# Designing a minibinder for a hemerythrin-like protein

The target is a hemerythrin-like domain-containing protein from Desulfobulbales.

Target sequence: MKLEWNDEYSTGNDEIDEQHKRWVGLFNRLDDVLLSKEQDKMKQTRSEVLKEMFDYVEYHFKFEEDYMASIGYPDAEKHWRMHKTFRNEIYKLYRDHEEGAIILNTEIMGTIRNWLIDHILKQDTKIMVYLREKE

Starting binder sequence: RAEHLSPEARAAMEEMLAYLESRREEHGEAVAEIEERFRAMMEEFLSDPDYTDQDVFDYLRFVRKQVEPAEQ

Predicted starting complex, target first:
């Protein structure tokens, strides 16, 4: 269940868009590893990709929060709250996976996918709308 | 109460509030709106034990970034 970049996902900021594309790439890589017939052989790779996704979330959210502040985005605080919620969810997922408390499956991947689409498509693209109206 | 937050995180929130109050007199309505939202978030941090020190410090960084553009 891959994600492909679409121009409608653009936030109006090239650096944020490149970060979103990077995130989509990490998700698609994790999806490939999950669907592999060699799942026992891929356990270390799943952990590495999930770790990369967690680390990238921290970097991306801080960059995006700084950007929203710099342009005076009126919903910046609401967006920060959504970042905090997702950050906690992906951190818990990584921790629980490493401890063996969960097994990554298609239902969990679907949840991550839906949040990624909602964040990019519904929330981050509103930044572009705001910039157009400000002009 | 706020036992889930360190004395350092609580002090940092109080320092930010004092900073916002002082900047409000110089920068008017833009800072006033930021201060109002900060007060509400401060109450949330203190009342909800799921928040951590890191959440507070991340939010303080976020607020400072908002105030800097509002002053320009």

All structures and binding outcomes here come from prediction rather than measurement.

## The face of helix 3

The first candidate makes two substitutions in the binder's third helix, K65I and V67L. Lys65 rests against target Asp66, while Val67 has no lasting contact. The variant is predicted to bind the target better and becomes the baseline, the design on which further substitutions are made. Ile65 covers target Asp66, Ala69 and Ser70, and Leu67 stays out of contact. A branched hydrocarbon plausibly suits this patch of small side chains, although the substitutions are not tested separately.

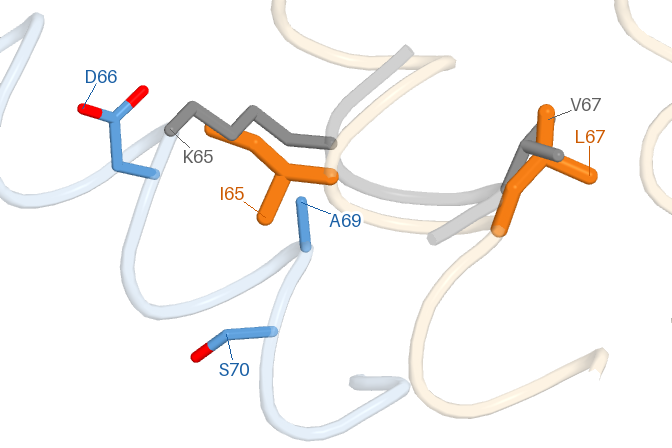
K65I and V67L with target Asp66, Ala69 and Ser70; old side chains are gray, new ones orange and target residues blue. Each close-up shows one of several predicted models, with close polar atoms joined by dashes; a bond that most other predictions lack is treated as absent in the text.

Next come D55N and Y59F, also in helix 3. Asp55 forms a salt bridge with target Lys84, and Tyr59 lies against target Glu77 and Trp80, hydrogen-bonding to the glutamate. Introduce this pair and predicted binding declines, so the baseline stands. Asn55 gains a hydrogen bond to target Asn88 but cannot form the salt bridge, while Phe59 keeps only Trp80. The missing charge, the missing hydroxyl or both probably account for the decline.

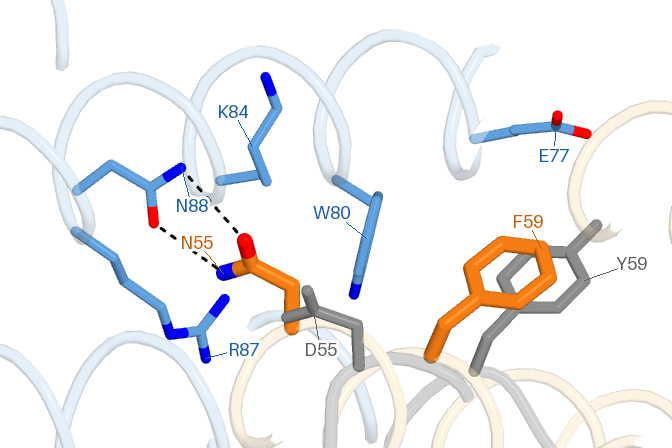
D55N and Y59F with target Glu77, Trp80, Lys84 and Asn88.

F45V replaces a helix 2 ring that touches target Trp80, and R61K alters a helix 3 arginine paired with target Asp66. The variant shows greatly reduced predicted binding and is set aside. It has no reliably modelled position on the target, so its contacts are unknown. Valine may be too short to reach the tryptophan, and lysine lacks arginine's broad hydrogen-bonding group.

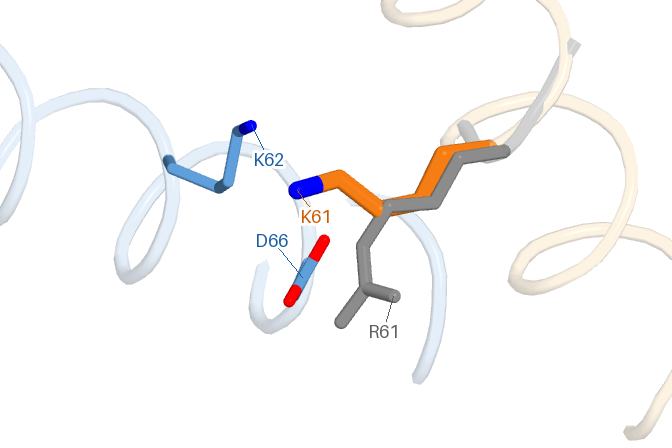
R61K superimposed on the baseline pose, near target Lys62 and Asp66.

The next candidate combines R61F, Q66E and P69S. Besides Arg61's salt bridge, this involves Gln66, which touches target Ala69, and Pro69, which grazes target Ala69 and Ser70. The variant is predicted to bind far worse and is dropped. Its placement is uncertain, but removing a positive charge and adding a negative one probably suits this acidic region poorly.

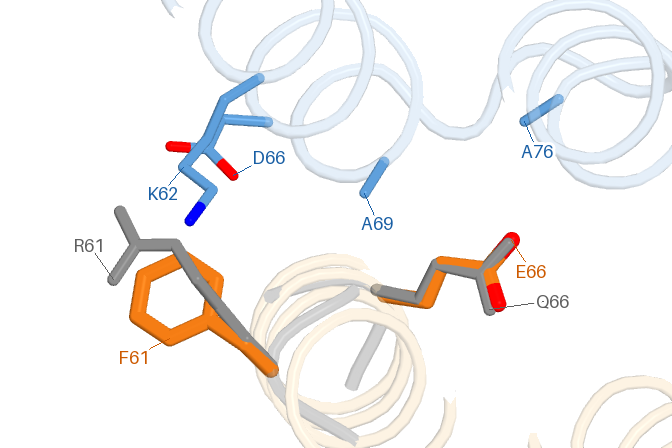
R61F and Q66E superimposed on the baseline pose, near target Lys62, Asp66, Ala69 and Ala76.

I65Q and Q66M change neighboring binder residues that both touch target Ala69, with Ile65 also covering Asp66 and Ser70. Introduce them and the result is a steep decline in predicted binding, leaving the baseline in place. No dependable complex emerges. Polar glutamine may cover the patch less well than isoleucine, though methionine could also be responsible.

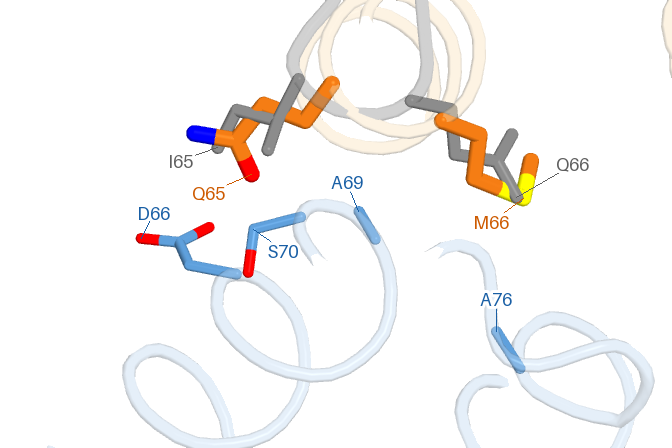
I65Q and Q66M with target Asp66, Ala69, Ser70 and Ala76.

## Charged contacts and the ends of the interface

E44Q, D58L and R61K each alter a salt bridge: binder Glu44, in helix 2, pairs with target Arg81, Asp58 with target Lys62, and Arg61 with target Asp66. This candidate shows sharply reduced predicted binding and is discarded. The model cannot place it with confidence. Neutralizing both acids may remove too much attraction, and R61K is again a suspect.

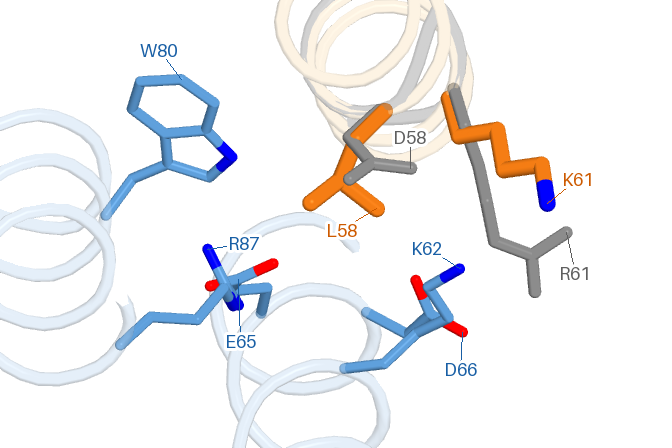
D58L and R61K superimposed on the baseline pose, near target Lys62, Glu65, Asp66 and Arg87.

I34V changes a helix 2 residue with no persistent target contact, and P69N replaces the proline that brushes target Ala69 and Ser70. The variant is predicted to bind far better and becomes the baseline. Asn69 settles against target Ser70, Val34 remains out of contact, and binder Arg37 loses a salt bridge to target Glu77. These changes hardly explain so large a gain. Removing proline may steady the end of helix 3, though P69S did not rescue the earlier candidate that carried it, and Val34 could contribute.

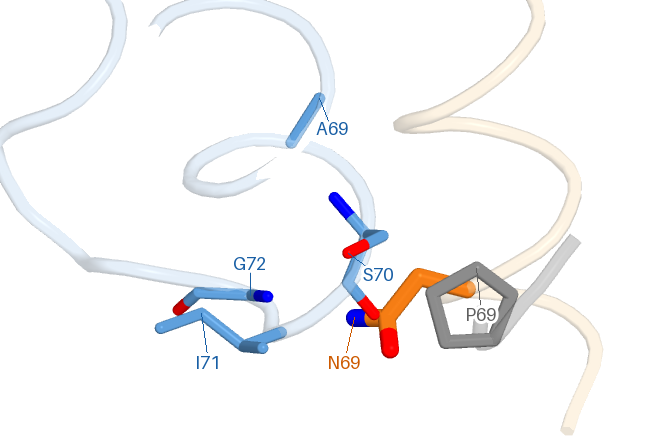
P69N with target Ala69, Ser70, Ile71 and Gly72.

## Around target Trp80

E44Q, F45Y and Y59R together alter the binder's bridge to target Arg81 and two rings touching target Trp80, of which Tyr59 also bonds to Glu77. Introduce all three and predicted binding falls steeply, so none is kept. The binding arrangement is unresolved. More polar side chains may cover the tryptophan poorly, and the lost acid may add to the cost.

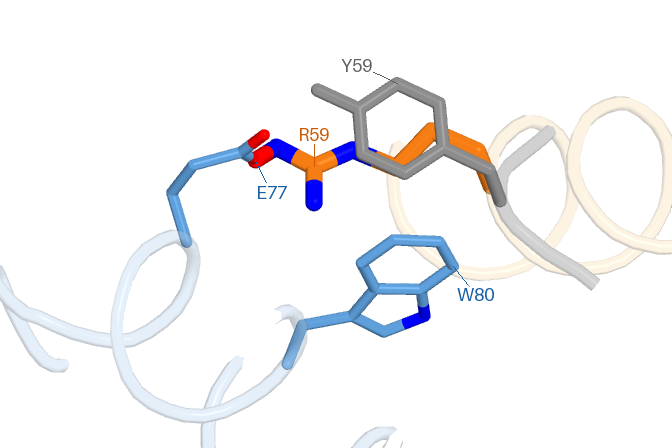
Y59R with target Glu77 and Trp80.

The next candidate carries S22R, E36R and F62V. Ser22 in helix 1 and Glu36 in helix 2 make no regular contact, whereas Phe62 in helix 3 spans target Glu65, Ala69, Ala76, Glu77 and Trp80. The variant shows improved predicted binding and becomes the baseline. Val62 only skims target Glu65, Ala69 and Trp80, and neither new arginine makes steady contact. Binder Arg37, however, regains its bridge to target Glu77, touches Pro74 and hydrogen-bonds to the Tyr73 backbone, while binder Asp58 loses its bridge to target Lys62. A smaller residue may let the helices settle differently, or added positive charge may complement the acidic surface.

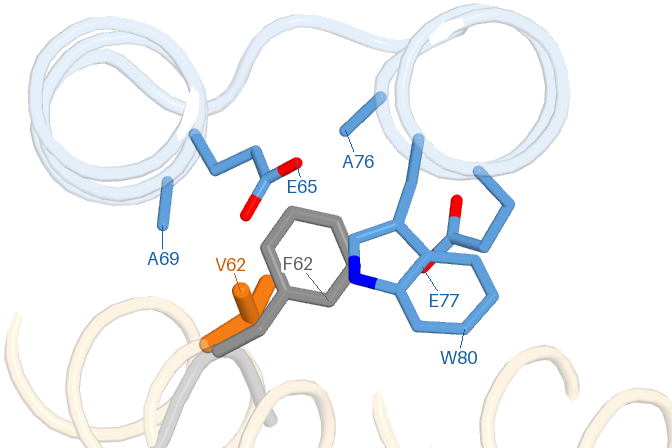
F62V with target Glu65, Ala69, Ala76, Glu77 and Trp80.

V62E and I65V change that lightly touching valine and the isoleucine over target Asp66, Ala69 and Ser70. This variant is predicted to bind much worse and is not retained. No trustworthy pose is found. Glu62 would bring negative charge near target Glu65, and the shorter Val65 might cover less of its patch.

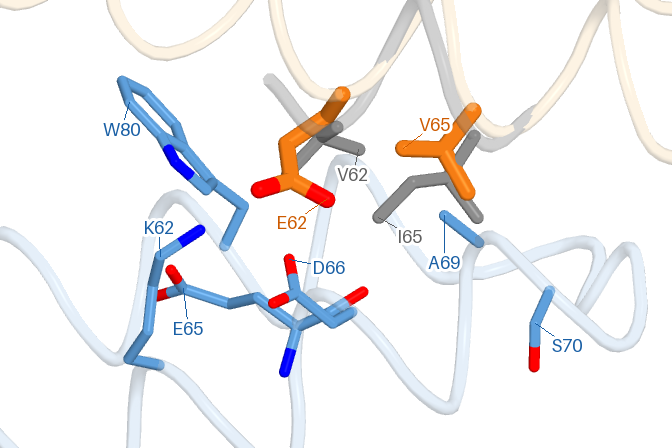
V62E and I65V with target Glu65, Asp66, Ala69, Ser70 and Trp80.

## The rim of the site

E44D shortens the binder acid paired with target Arg81, while Y51I replaces a loop tyrosine lying against target Trp80 and Lys84. Introduce both and predicted binding scarcely shifts, so the baseline stays. Asp44 only grazes Arg81, Ile51 keeps just Trp80, and binder Tyr59 and Gln66 each lose a contact with target Glu77. New salt bridges may compensate: binder Asp48, Asp55 and Asp58 pair with target Arg81, Arg87 and Lys62, respectively.

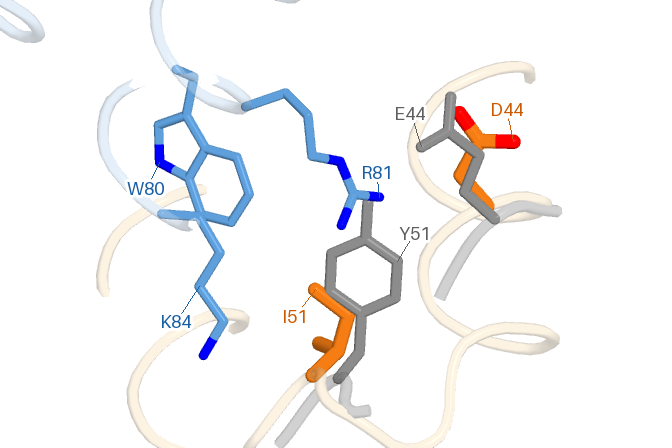
Y51I and E44D with target Trp80, Arg81 and Lys84.

E15A changes a helix 1 residue without steady contact, and N69R lengthens the side chain touching target Ser70. The candidate shows essentially unchanged predicted binding and is not adopted. Ala15 stays out of contact, while Arg69 extends across target Ser70, Ile71 and Gly72. It also approaches target Lys134, where repulsion may cancel the extra contact.

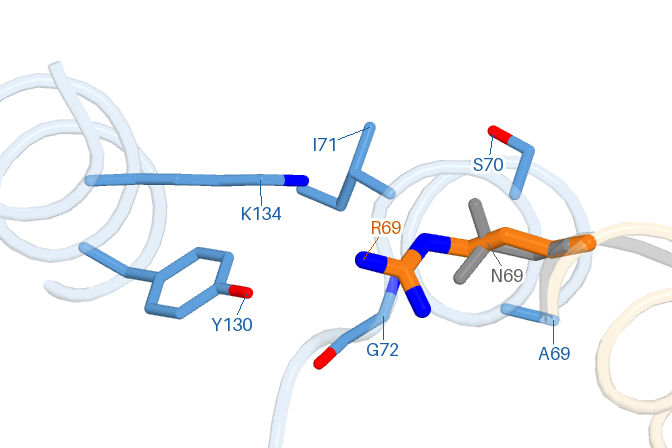
N69R with target Ser70, Ile71, Gly72 and Lys134.

## The Glu77 and Trp80 patch

R37H, M41H and R61Y come next. In helix 2, Arg37 engages target Tyr73, Pro74 and Glu77, and Met41 lies against target Glu77 and Trp80. Arg61 now bridges target Glu65 and Asp66, despite the like charge of nearby Lys62. The variant is predicted to bind far worse and is set aside. Its pose is indeterminate, but largely uncharged rings are unlikely to replace the arginines' salt bridges.

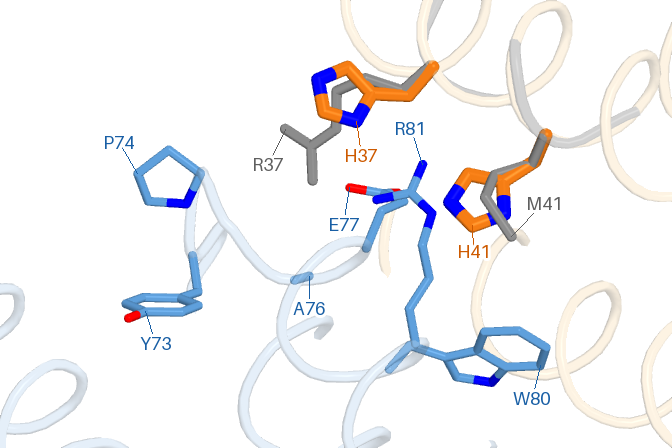
R37H and M41H superimposed on the baseline pose, near target Tyr73, Pro74, Glu77 and Trp80.

E44Y and Y59D replace the binder's acid facing target Arg81 and its tyrosine against target Glu77 and Trp80. Introduce these and predicted binding drops heavily, leaving the baseline unchanged. The model settles on no convincing complex. Tyr44 cannot form a salt bridge, and Asp59 would probably repel Glu77 while uncovering Trp80.

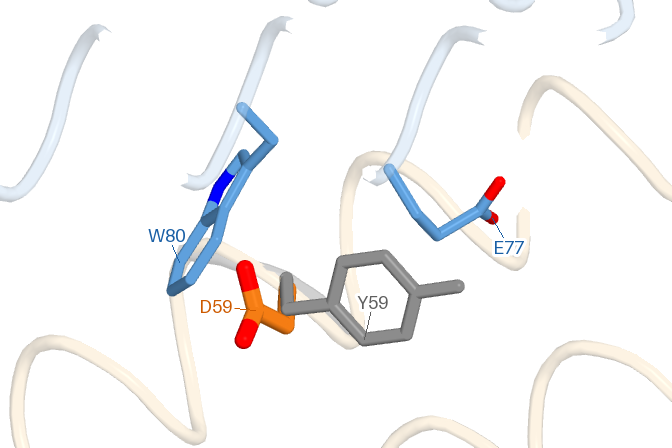
Y59D superimposed on the baseline pose, near target Glu77 and Trp80.

Another candidate combines R37A, D55E and Q66M. Binder Arg37 and Gln66 both bond to target Glu77, while Asp55 touches target Trp80 and pairs with Lys84. The variant shows greatly reduced predicted binding and is dropped. Its contacts cannot be assigned. Neither alanine nor methionine can supply those bonds to Glu77, and the longer Glu55 may fit differently.

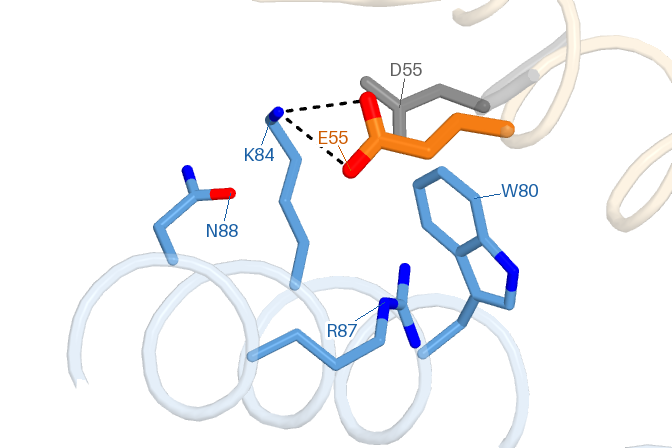
D55E with target Trp80, Lys84, Arg87 and Asn88.

M41F and F45H change helix 2 residues that both touch target Trp80, with Met41 also reaching Glu77. This variant is predicted to bind far worse and is not kept. Phe41 retains only Trp80, while His45 leaves the tryptophan and hydrogen-bonds to target Arg81. Binder Arg37 shifts its backbone bond from target Tyr73 to Pro74. The new polar contact apparently cannot make up for the lost packing.

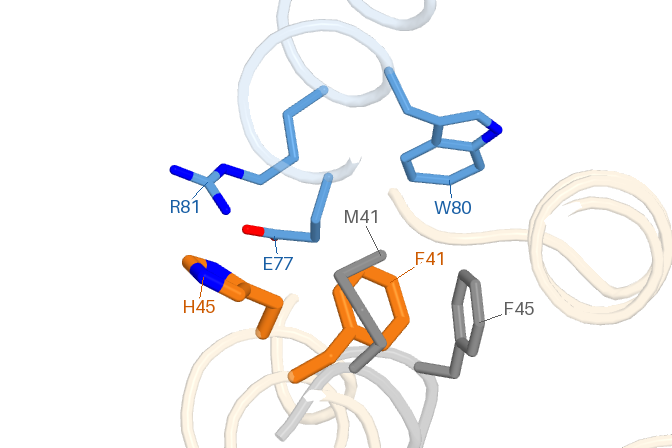
M41F and F45H with target Glu77, Trp80 and Arg81.

## What the target wants

The best design carries S22R, I34V, E36R, F62V, K65I, V67L and P69N. It has a confidently modelled interface and is predicted to bind far better than the starting design.

Final binder sequence: RAEHLSPEARAAMEEMLAYLERRREEHGEAVAEVERRFRAMMEEFLSDPDYTDQDVFDYLRVVRIQLENAEQ

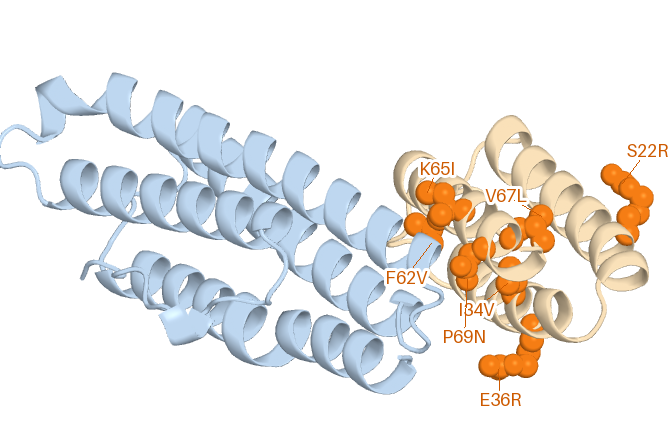
The whole final complex, with the target pale blue, the binder pale orange and side chains that differ from the start as orange spheres.

Because every candidate combines substitutions, preferences at single positions remain inferences. The predictions favor surrounding target Trp80 with hydrophobic and aromatic binder residues: Met41, Phe45, Tyr59 and, more flexibly, Tyr51. They favor hydrogen-bond donors at 59 and 66 for target Glu77, and arginines at 37 and 61 for target Glu77, Glu65 and Asp66. Binder acids at 44 and 55 complement target Arg81 and Lys84. Isoleucine at 65 suits the patch around target Ala69, valine suffices at 62, and asparagine or arginine is accommodated at 69.

The predictions disfavor candidates that place acids at binder positions 59, 62 or 66, replace Arg37 or Arg61, neutralize Glu44 or Asp55, or give up Phe45's contact with target Trp80.